# Design review of a nanobody against Bacteroidales NinG

The target is protein NinG from Bacteroidales, and the sequence used here may be a single domain of it.

Target sequence: MNYKAKLDRIFSEYVRLRDSDSNGYGRCISCGKVVFWKDADAGHYVNRKHMSLRFDEKNVNLQCRSCNRFDEGNMIGYNHGLIEKYGDKVISYLDIKRHNISKIGPTEYTVLIKHYQQEVKRLKEQKGL

Starting nanobody (VHH): QVQLQESGGGLVQAGGSLRLSCAKSGRTDSIQATGWFRQAPGKEREFVAAINWNSGRTNYADSVKGRFTILRDKGMNTAYLQMNSLEPEDTAVYYCAASTLAFLRADDFDFWGQGTQVTVSS

Predicted starting complex, target first:
Amino acid sequence: MNYKAKLDRIFSEYVRLRDSDSNGYGRCISCGKVVFWKDADAGHYVNRKHMSLRFDEKNVNLQCRSCNRFDEGNMIGYNHGLIEKYGDKVISYLDIKRHNISKIGPTEYTVLIKHYQQEVKRLKEQKGL
Amino acid sequence: QVQLQESGGGLVQAGGSLRLSCAKSGRTDSIQATGWFRQAPGKEREFVAAINWNSGRTNYADSVKGRFTILRDKGMNTAYLQMNSLEPEDTAVYYCAASTLAFLRADDFDFWGQGTQVTVSS
């Protein structure tokens, strides 16, 4: 079982639903473009190779495919969007946490997968999706 | 799903103060922003103030900056609008609103209360 890949998929779905309104539309963290959640990506501010932040809920936000895939993540816009969303201390929070060592074992992966499966179900019910 | 209940409206003389409350109930855990809007008779509803639920970051309309303060109490699941130095032009029905988005932009709010009347007399 590839637990990391499974968590990647369900966490992406969670992030996109979390960041969408009651009709399934959200604003790209980088450029502010309104996109339908199924047509968006769950983009990482600090690269997903950093395991301490790969599944961090502040590090991963709804991002339009243009910014994420064709504008190298639009990191200037992402920085501004994070500050708008979470306040000016979020960047230092992420910078500090990226240096933490994180090793997620099979049991913790299973707990996280179940948690985000339940969250996705809850958000879909709440939004009628 | 989420229910918003305003209270604290009423009649006040110009220069006076009022404090509005907005209690949230139901499925509130997806709410990331709470705001206040107002609508005077014959006018379009306008943005007044909003607060990010987690960070406490705020946004205010220019017409109320320095006079109104939005606050939240996460333990009580309640947002407040402290309105000082009230003017007759502040007379309106005030609506509490909520958003599942973390940005404090007026067009992101999609849950609404019933409204509470604020009347400022000369």
């Amino acid at each position: 079982m590839n637990y990391k890949a499974k968590l990647d998929r369900i966490f992406s779905e969670y992030v996109r639903l979390r960041d969408s309104d009651s009709n399934g539309y959200g604003r790209c963290i980088s450029c502010g473009k309104v996109v339908f959640w199924k047509d968006a990506d769950a983009g990482h501010y600090v690269n997903r190779k950093h395991m301490s932040l790969r599944f961090d809920e502040k590090n991963v936000n709804l991002q339009c495919r243009s910014c994420n895939r064709f504008d190298e993540g639009n990191m200037i816009g992402y920085n501004h969007g994070l500050i708008e969303k979470y306040g000016d201390k979020v960047i230092s929070y992420l910078d500090i946490k990226r240096h933490n060592i994180s090793k997620i074992g099979p049991t913790e992966y299973t707990v996280l997968i179940k948690h985000y499966q339940q969250e996705v179900k809850r958000l879909k019910e709440q939004k009628g999706l | 799903q989420v229910q918003l209940q305003e209270s604290g409206g009423g009649l006040v003389q110009a220069g006076g103060s009022l404090r509005l409350s907005c209690a949230k109930s139901g499925r509130t855990d997806s709410i990331q922003a709470t705001g206040w809007f107002r609508q005077a008779p014959g006018k379009e509803r306008e943005f007044v103030a909003a607060i990010n639920w987690n960070s406490g970051r705020t946004n205010y309309a220019d017409s109320v900056k320095g006079r109104f303060t939005i606050l939240r109490d996460k333990g009580m699941n309640t947002a407040y609008l402290q309105m000082n130095s009230l003017e007759p032009e502040d007379t309106a029905v005030y609506y509490c609103a909520a958003s599942t988005l973390a940005f404090l932009r007026a067009d992101d709010f999609d849950f609404w209360g019933q409204g509470t009347q604020v009347t400022v007399s000369s």

The site brings together three parts of the target: the stretch from Arg18 to Ile29, the end of a helix around Glu84 and Lys85, and the C-terminal helix around Arg122 and Gln126. Residues are numbered sequentially along each chain, without an antibody numbering scheme. However plausible they look, all structures and binding effects described here are computed, and none is measured. Each variant is made from and compared with the baseline, meaning the best design up to that point.

Variant 1. The replacement is asparagine 52 to histidine, in CDR2, where the asparagine hydrogen bonds to the backbone of target Lys85. With histidine in place, the binder is predicted to roughly match the baseline, which is kept. His52 only grazes Lys85, but binder Arg57 now rests against that residue and bonds to its backbone. One contact probably compensates for the other.

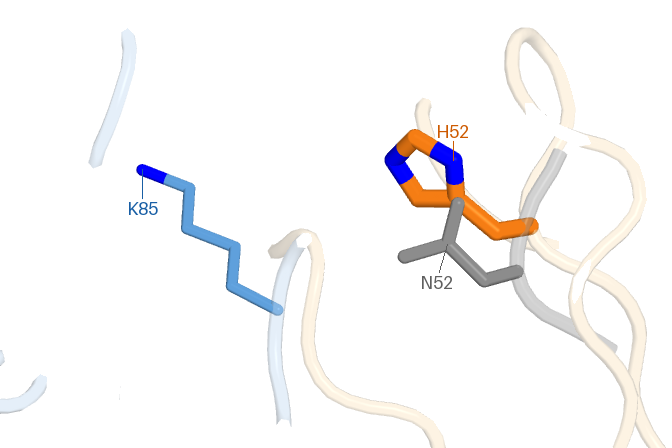
Asparagine 52 to histidine beside target Lys85, with the old side chain in gray, the new one in orange and the target in blue. Only one of the repeated predictions is pictured each time, with dashes for its possible hydrogen bonds; the discussion ignores those that don't recur across predictions.

Variant 2. Aspartate 108 to glycine alters a CDR3 residue that lies against target Arg27 and forms a salt bridge with it. With this replacement, affinity for the target is expected to decrease, so the aspartate stays. The variant has no reliably modelled position on the target. Glycine removes the negative charge and loosens the backbone, and either could be responsible.

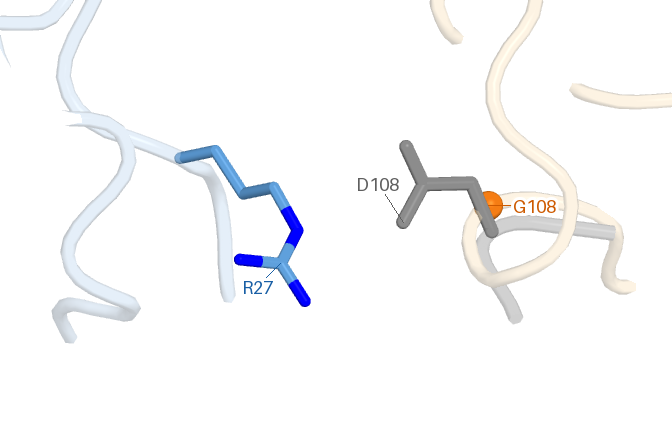
Aspartate 108 to glycine, shown with target Arg27.

Variant 3. Aspartate 108 to isoleucine exchanges the same partner of target Arg27 for a branched hydrocarbon. Applied to this binder, the replacement is predicted to be detrimental to binding and is dropped. The bound arrangement is again uncertain. Since a bulky residue suffers as well as a flexible one, loss of the carboxylate is the simplest shared explanation.

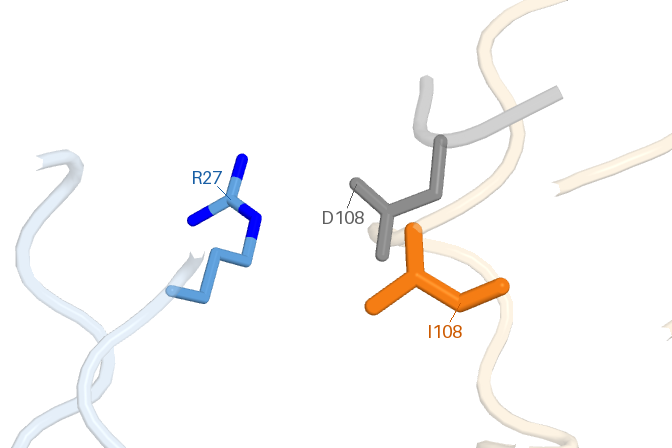
Aspartate 108 to isoleucine, shown with target Arg27.

Variant 4. Asparagine 54 to tyrosine changes a CDR2 residue that has no persistent contact with the target. With tyrosine in place, the binder is computed to perform about as well as the baseline, which stands. Tyr54 finds no lasting partner either, although binder Ser30 now leans on target Gln126. The ring probably sits too far from the surface to contribute.

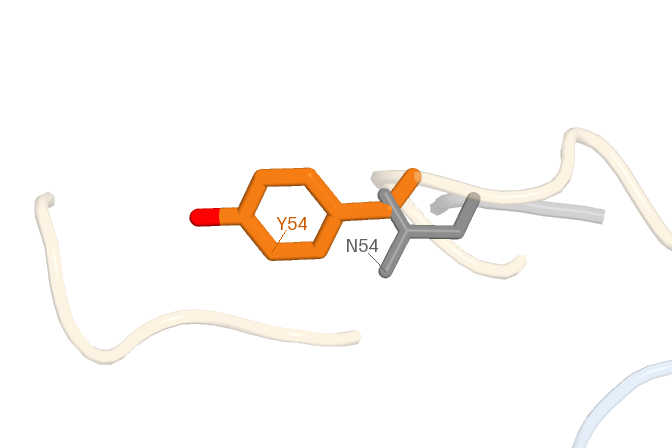
Asparagine 54 to tyrosine, with no target residue near enough to be drawn.

Variant 5. Arginine 105 to serine shortens a CDR3 side chain that lies against target Arg27, with their positive charges close together. After this change, predicted affinity falls, and the arginine is retained. No dependable picture of the complex emerges. Removing a like charge might seem helpful, but the long arginine side chain apparently contributes more than any repulsion costs.

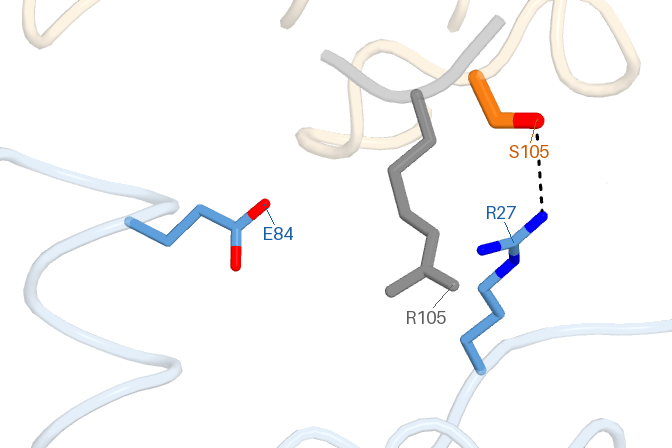
Arginine 105 to serine, shown with target Arg27 and Glu84.

Variant 6. Phenylalanine 103 to tyrosine adds a hydroxyl to a CDR3 ring seated against target Arg27, Ile29 and Glu84. In this binder, the replacement is predicted to be beneficial for binding, and it enters the baseline. Tyr103 touches the same residues. A hydroxyl may suit these partly charged surroundings, but no new hydrogen bond from it appears, and its contacts do not explain the gain.

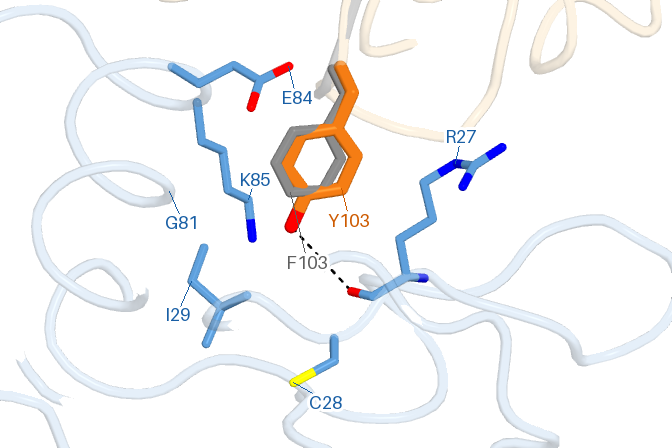
Phenylalanine 103 to tyrosine among target residues including Arg27, Ile29, Glu84 and Lys85.

Variant 7. The replacement is arginine 105 to lysine. In the current baseline, this arginine both touches target Arg27 and forms a salt bridge with target Glu84. With lysine in place, the binder is predicted to underperform the baseline, so Arg105 stays. The variant cannot be placed on the target with confidence. Taken with the serine result, this suggests that positive charge alone is insufficient, and that arginine's reach and flat guanidinium group help it engage both neighbours.

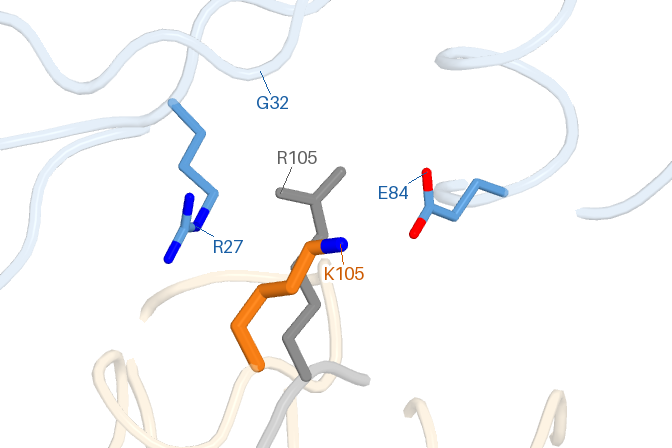
Arginine 105 to lysine, shown with target Arg27, Gly32 and Glu84.

Variant 8. Threonine 100 to tyrosine enlarges a CDR3 residue that only brushes target Arg18, Ser20, Asp21 and Ser22. With this replacement, affinity is expected to increase greatly, and the variant becomes the baseline. Tyr100 lies against target Asp21, Ser22 and Lys127 and hydrogen bonds to the backbone of Gln126. Binder Ser30 gains hydrogen bonds to target Arg122 and Gln126, while binder Leu101 loses contact with target Asp21. The ring probably fills space that threonine leaves open, spanning the target's loop and its C-terminal helix.

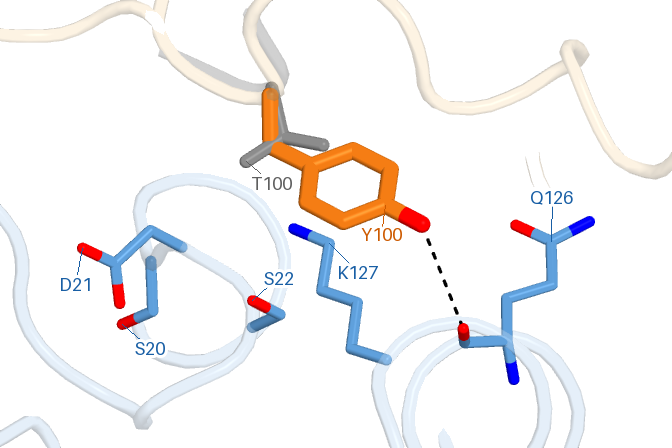
Threonine 100 to tyrosine, shown with target Ser20, Asp21, Ser22, Gln126 and Lys127.

Variant 9. Aspartate 108 to serine puts a small, neutral, polar residue in place of the salt bridge partner of target Arg27. Applied here, it is predicted to be detrimental to binding and is not carried forward. Ser108 holds no consistent contact with the target. The contacts of binder Asp29 and Ser30 with target Gln126 also rearrange, and binder Arg57 trades contact with target Glu84 for a bond to the Lys85 backbone. Polarity without charge seems unable to hold Arg27.

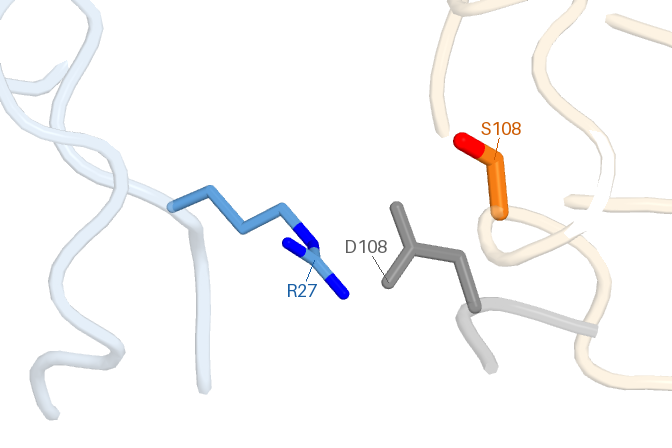
Aspartate 108 to serine, shown with target Arg27.

Variant 10. Leucine 101 to histidine changes a CDR3 residue that rests on target Ser20. With histidine in place, the binder is predicted to fall far below the baseline, and leucine is kept. There is no trustworthy bound structure from which to read contacts. One possibility is that a rigid, polar ring fits poorly where leucine sits against the target loop.

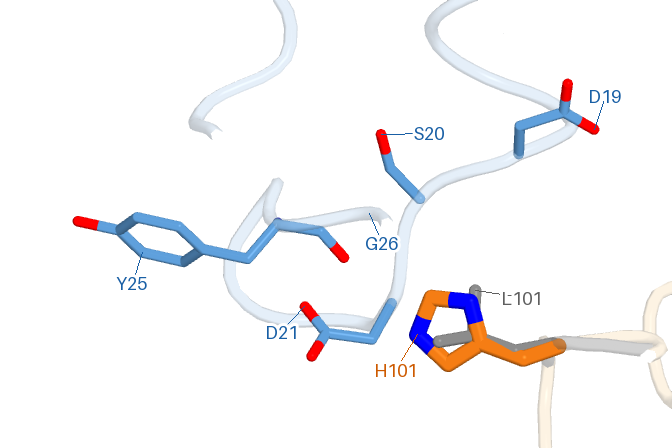
Leucine 101 to histidine, overlaid on the baseline's pose, with target Asp19, Ser20, Asp21, Tyr25 and Gly26.

Variant 11. Aspartate 108 to leucine swaps the acid paired with target Arg27 for a nonpolar side chain of similar shape. After this change, affinity is expected to drop sharply, so the baseline holds. Leu108 still touches Arg27 but cannot form a salt bridge. Contacts shift elsewhere too: binder Ser30 loses its hydrogen bond to target Gln126, and binder Arg57 moves from target Glu84 to Gly87. Because contact with Arg27 survives, the missing charge is the likeliest cause, consistent with glycine, isoleucine and serine.

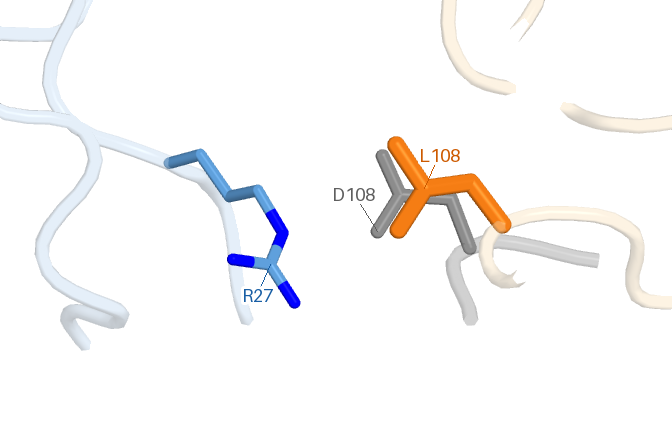
Aspartate 108 to leucine, shown with target Arg27.

Variant 12. Leucine 101 to aspartate introduces a negative charge at the position resting on target Ser20. In this binder, the replacement is predicted to be highly detrimental to binding and is discarded. Its placement on the target is unresolved. Nearby target Asp19 and Asp21 could repel the new acid, but the histidine result suggests a broader need for leucine's nonpolar surface or shape.

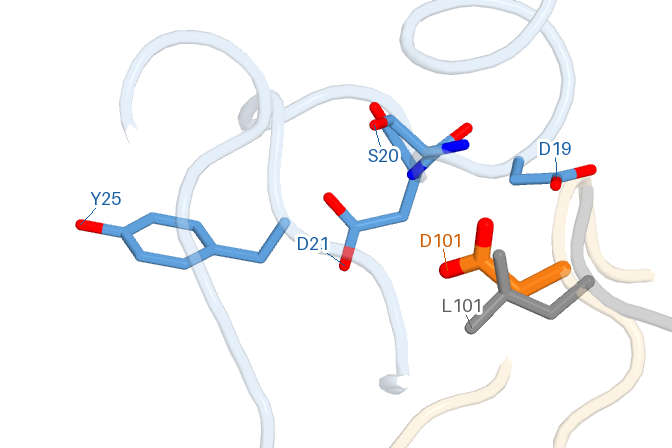
Leucine 101 to aspartate, overlaid on the baseline's pose, with target Asp19, Ser20, Asp21 and Tyr25.

Variant 13. Serine 30 to arginine lengthens a CDR1 residue that hydrogen bonds to target Arg122 and Gln126. With arginine in place, the binder is computed to underperform the baseline, and serine remains. Arg30 forms a salt bridge with target Glu119 and touches Leu123, but brings its charge close to Arg122. The serine's hydrogen bonds are gone, as is the bond from binder Tyr100 to the target Gln126 backbone. These costs appear to outweigh the new ion pair.

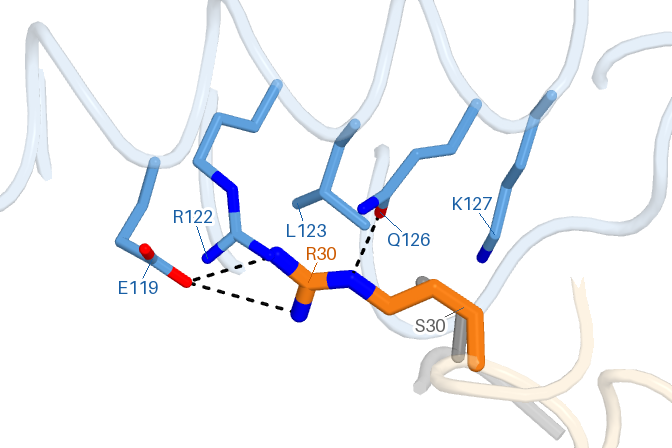
Serine 30 to arginine, shown with target Glu119, Arg122, Leu123, Gln126 and Lys127.

Variant 14. Aspartate 110 to glutamate extends a CDR3 acid that sits near the like charge of target Asp21. With this replacement, affinity is expected to increase, and the variant becomes the baseline. Glu110 remains near Asp21 but now hydrogen bonds to both the side chain and the backbone of target Ser22. The extra methylene probably gives the carboxylate the reach to make these bonds.

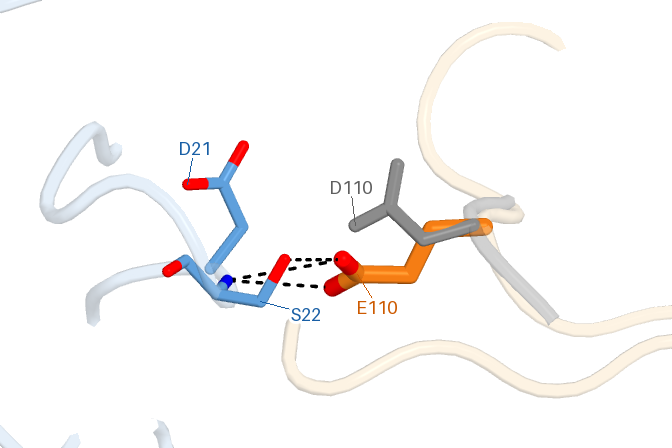
Aspartate 110 to glutamate, shown with target Asp21 and Ser22.

Variant 15. Tyrosine 100 to phenylalanine removes the hydroxyl from a residue that touches target Asp21, Ser22 and Lys127 and bonds to the Gln126 backbone. Applied to this binder, the replacement is predicted to be about neutral for binding, so tyrosine stays. Phe100 keeps the ring contacts and loses the hydrogen bond. This suggests that the ring supplies most of the advantage over threonine.

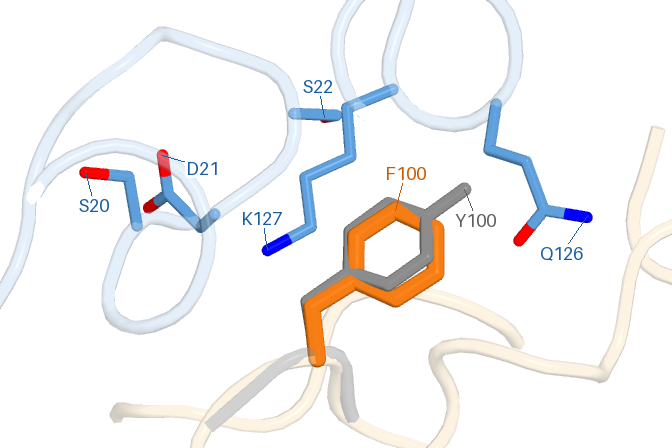
Tyrosine 100 to phenylalanine, shown with target Ser20, Asp21, Ser22, Gln126 and Lys127.

Variant 16. Tyrosine 103 to phenylalanine restores the original residue at a position now touching target Arg27, Ile29, Glu84 and Lys85. With phenylalanine back in place, the binder is predicted to roughly match the baseline, which is unchanged. Phe103 keeps all of those contacts. The hydroxyl's benefit in variant 6 does not recur, so it may depend on the rest of the design or reflect uncertainty in the predictions.

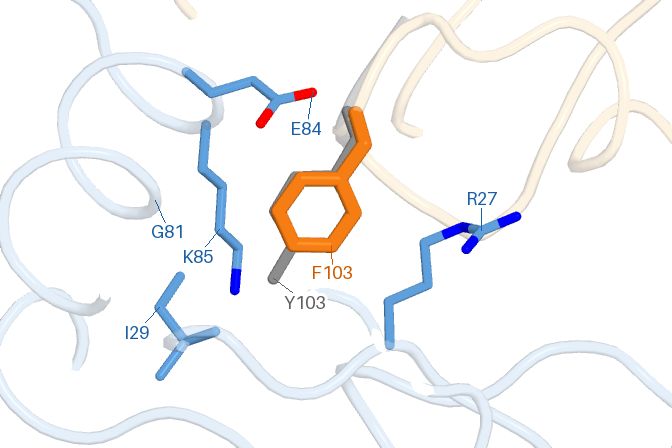
Tyrosine 103 to phenylalanine, shown with target Arg27, Ile29, Gly81, Glu84 and Lys85.

The best design overall is variant 14, which combines threonine 100 to tyrosine, phenylalanine 103 to tyrosine and aspartate 110 to glutamate. It is predicted to bind far better than the starting nanobody, and its interface is modelled with confidence.

Final sequence: QVQLQESGGGLVQAGGSLRLSCAKSGRTDSIQATGWFRQAPGKEREFVAAINWNSGRTNYADSVKGRFTILRDKGMNTAYLQMNSLEPEDTAVYYCAASYLAYLRADDFEFWGQGTQVTVSS

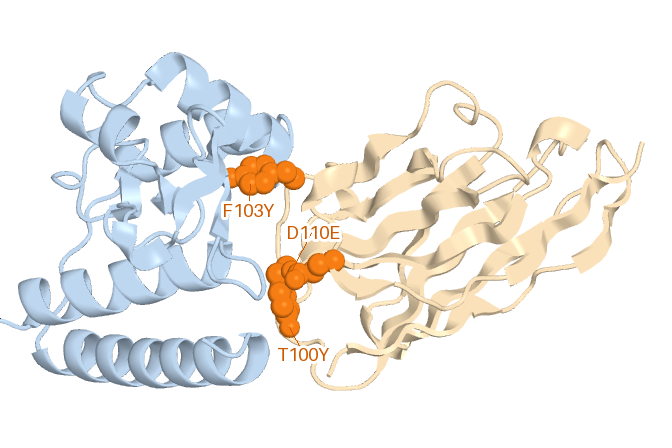
The whole final complex, with the target in pale blue, the binder in pale orange and the side chains that differ from the start as orange spheres.

The predictions favor an interface carried mainly by CDR3. Binder position 100 does best with an aromatic ring between the target's Asp21–Ser22 loop and Lys127, and position 103 holds another against target Arg27, Ile29, Glu84 and Lys85. In the final design, either ring can individually lose its hydroxyl at little predicted cost. Around them, the favored residues are leucine at 101 against target Ser20, arginine at 105 beside target Arg27 and Glu84, aspartate at 108 paired with target Arg27, and glutamate at 110 reaching target Ser22. In CDR1, a small hydrogen-bonding serine at 30 suits the target's C-terminal helix, while CDR2 positions 52 and 54 tolerate the replacements tried without gaining from them.

The predictions argue against neutralizing binder Asp108, putting a polar or charged residue at 101, exchanging Arg105 for serine or even lysine, and placing arginine at 30. They also caution against removing a residue merely because it sits near a like charge, since binder Arg105 and Glu110 both do, and each is favored over the alternatives tried.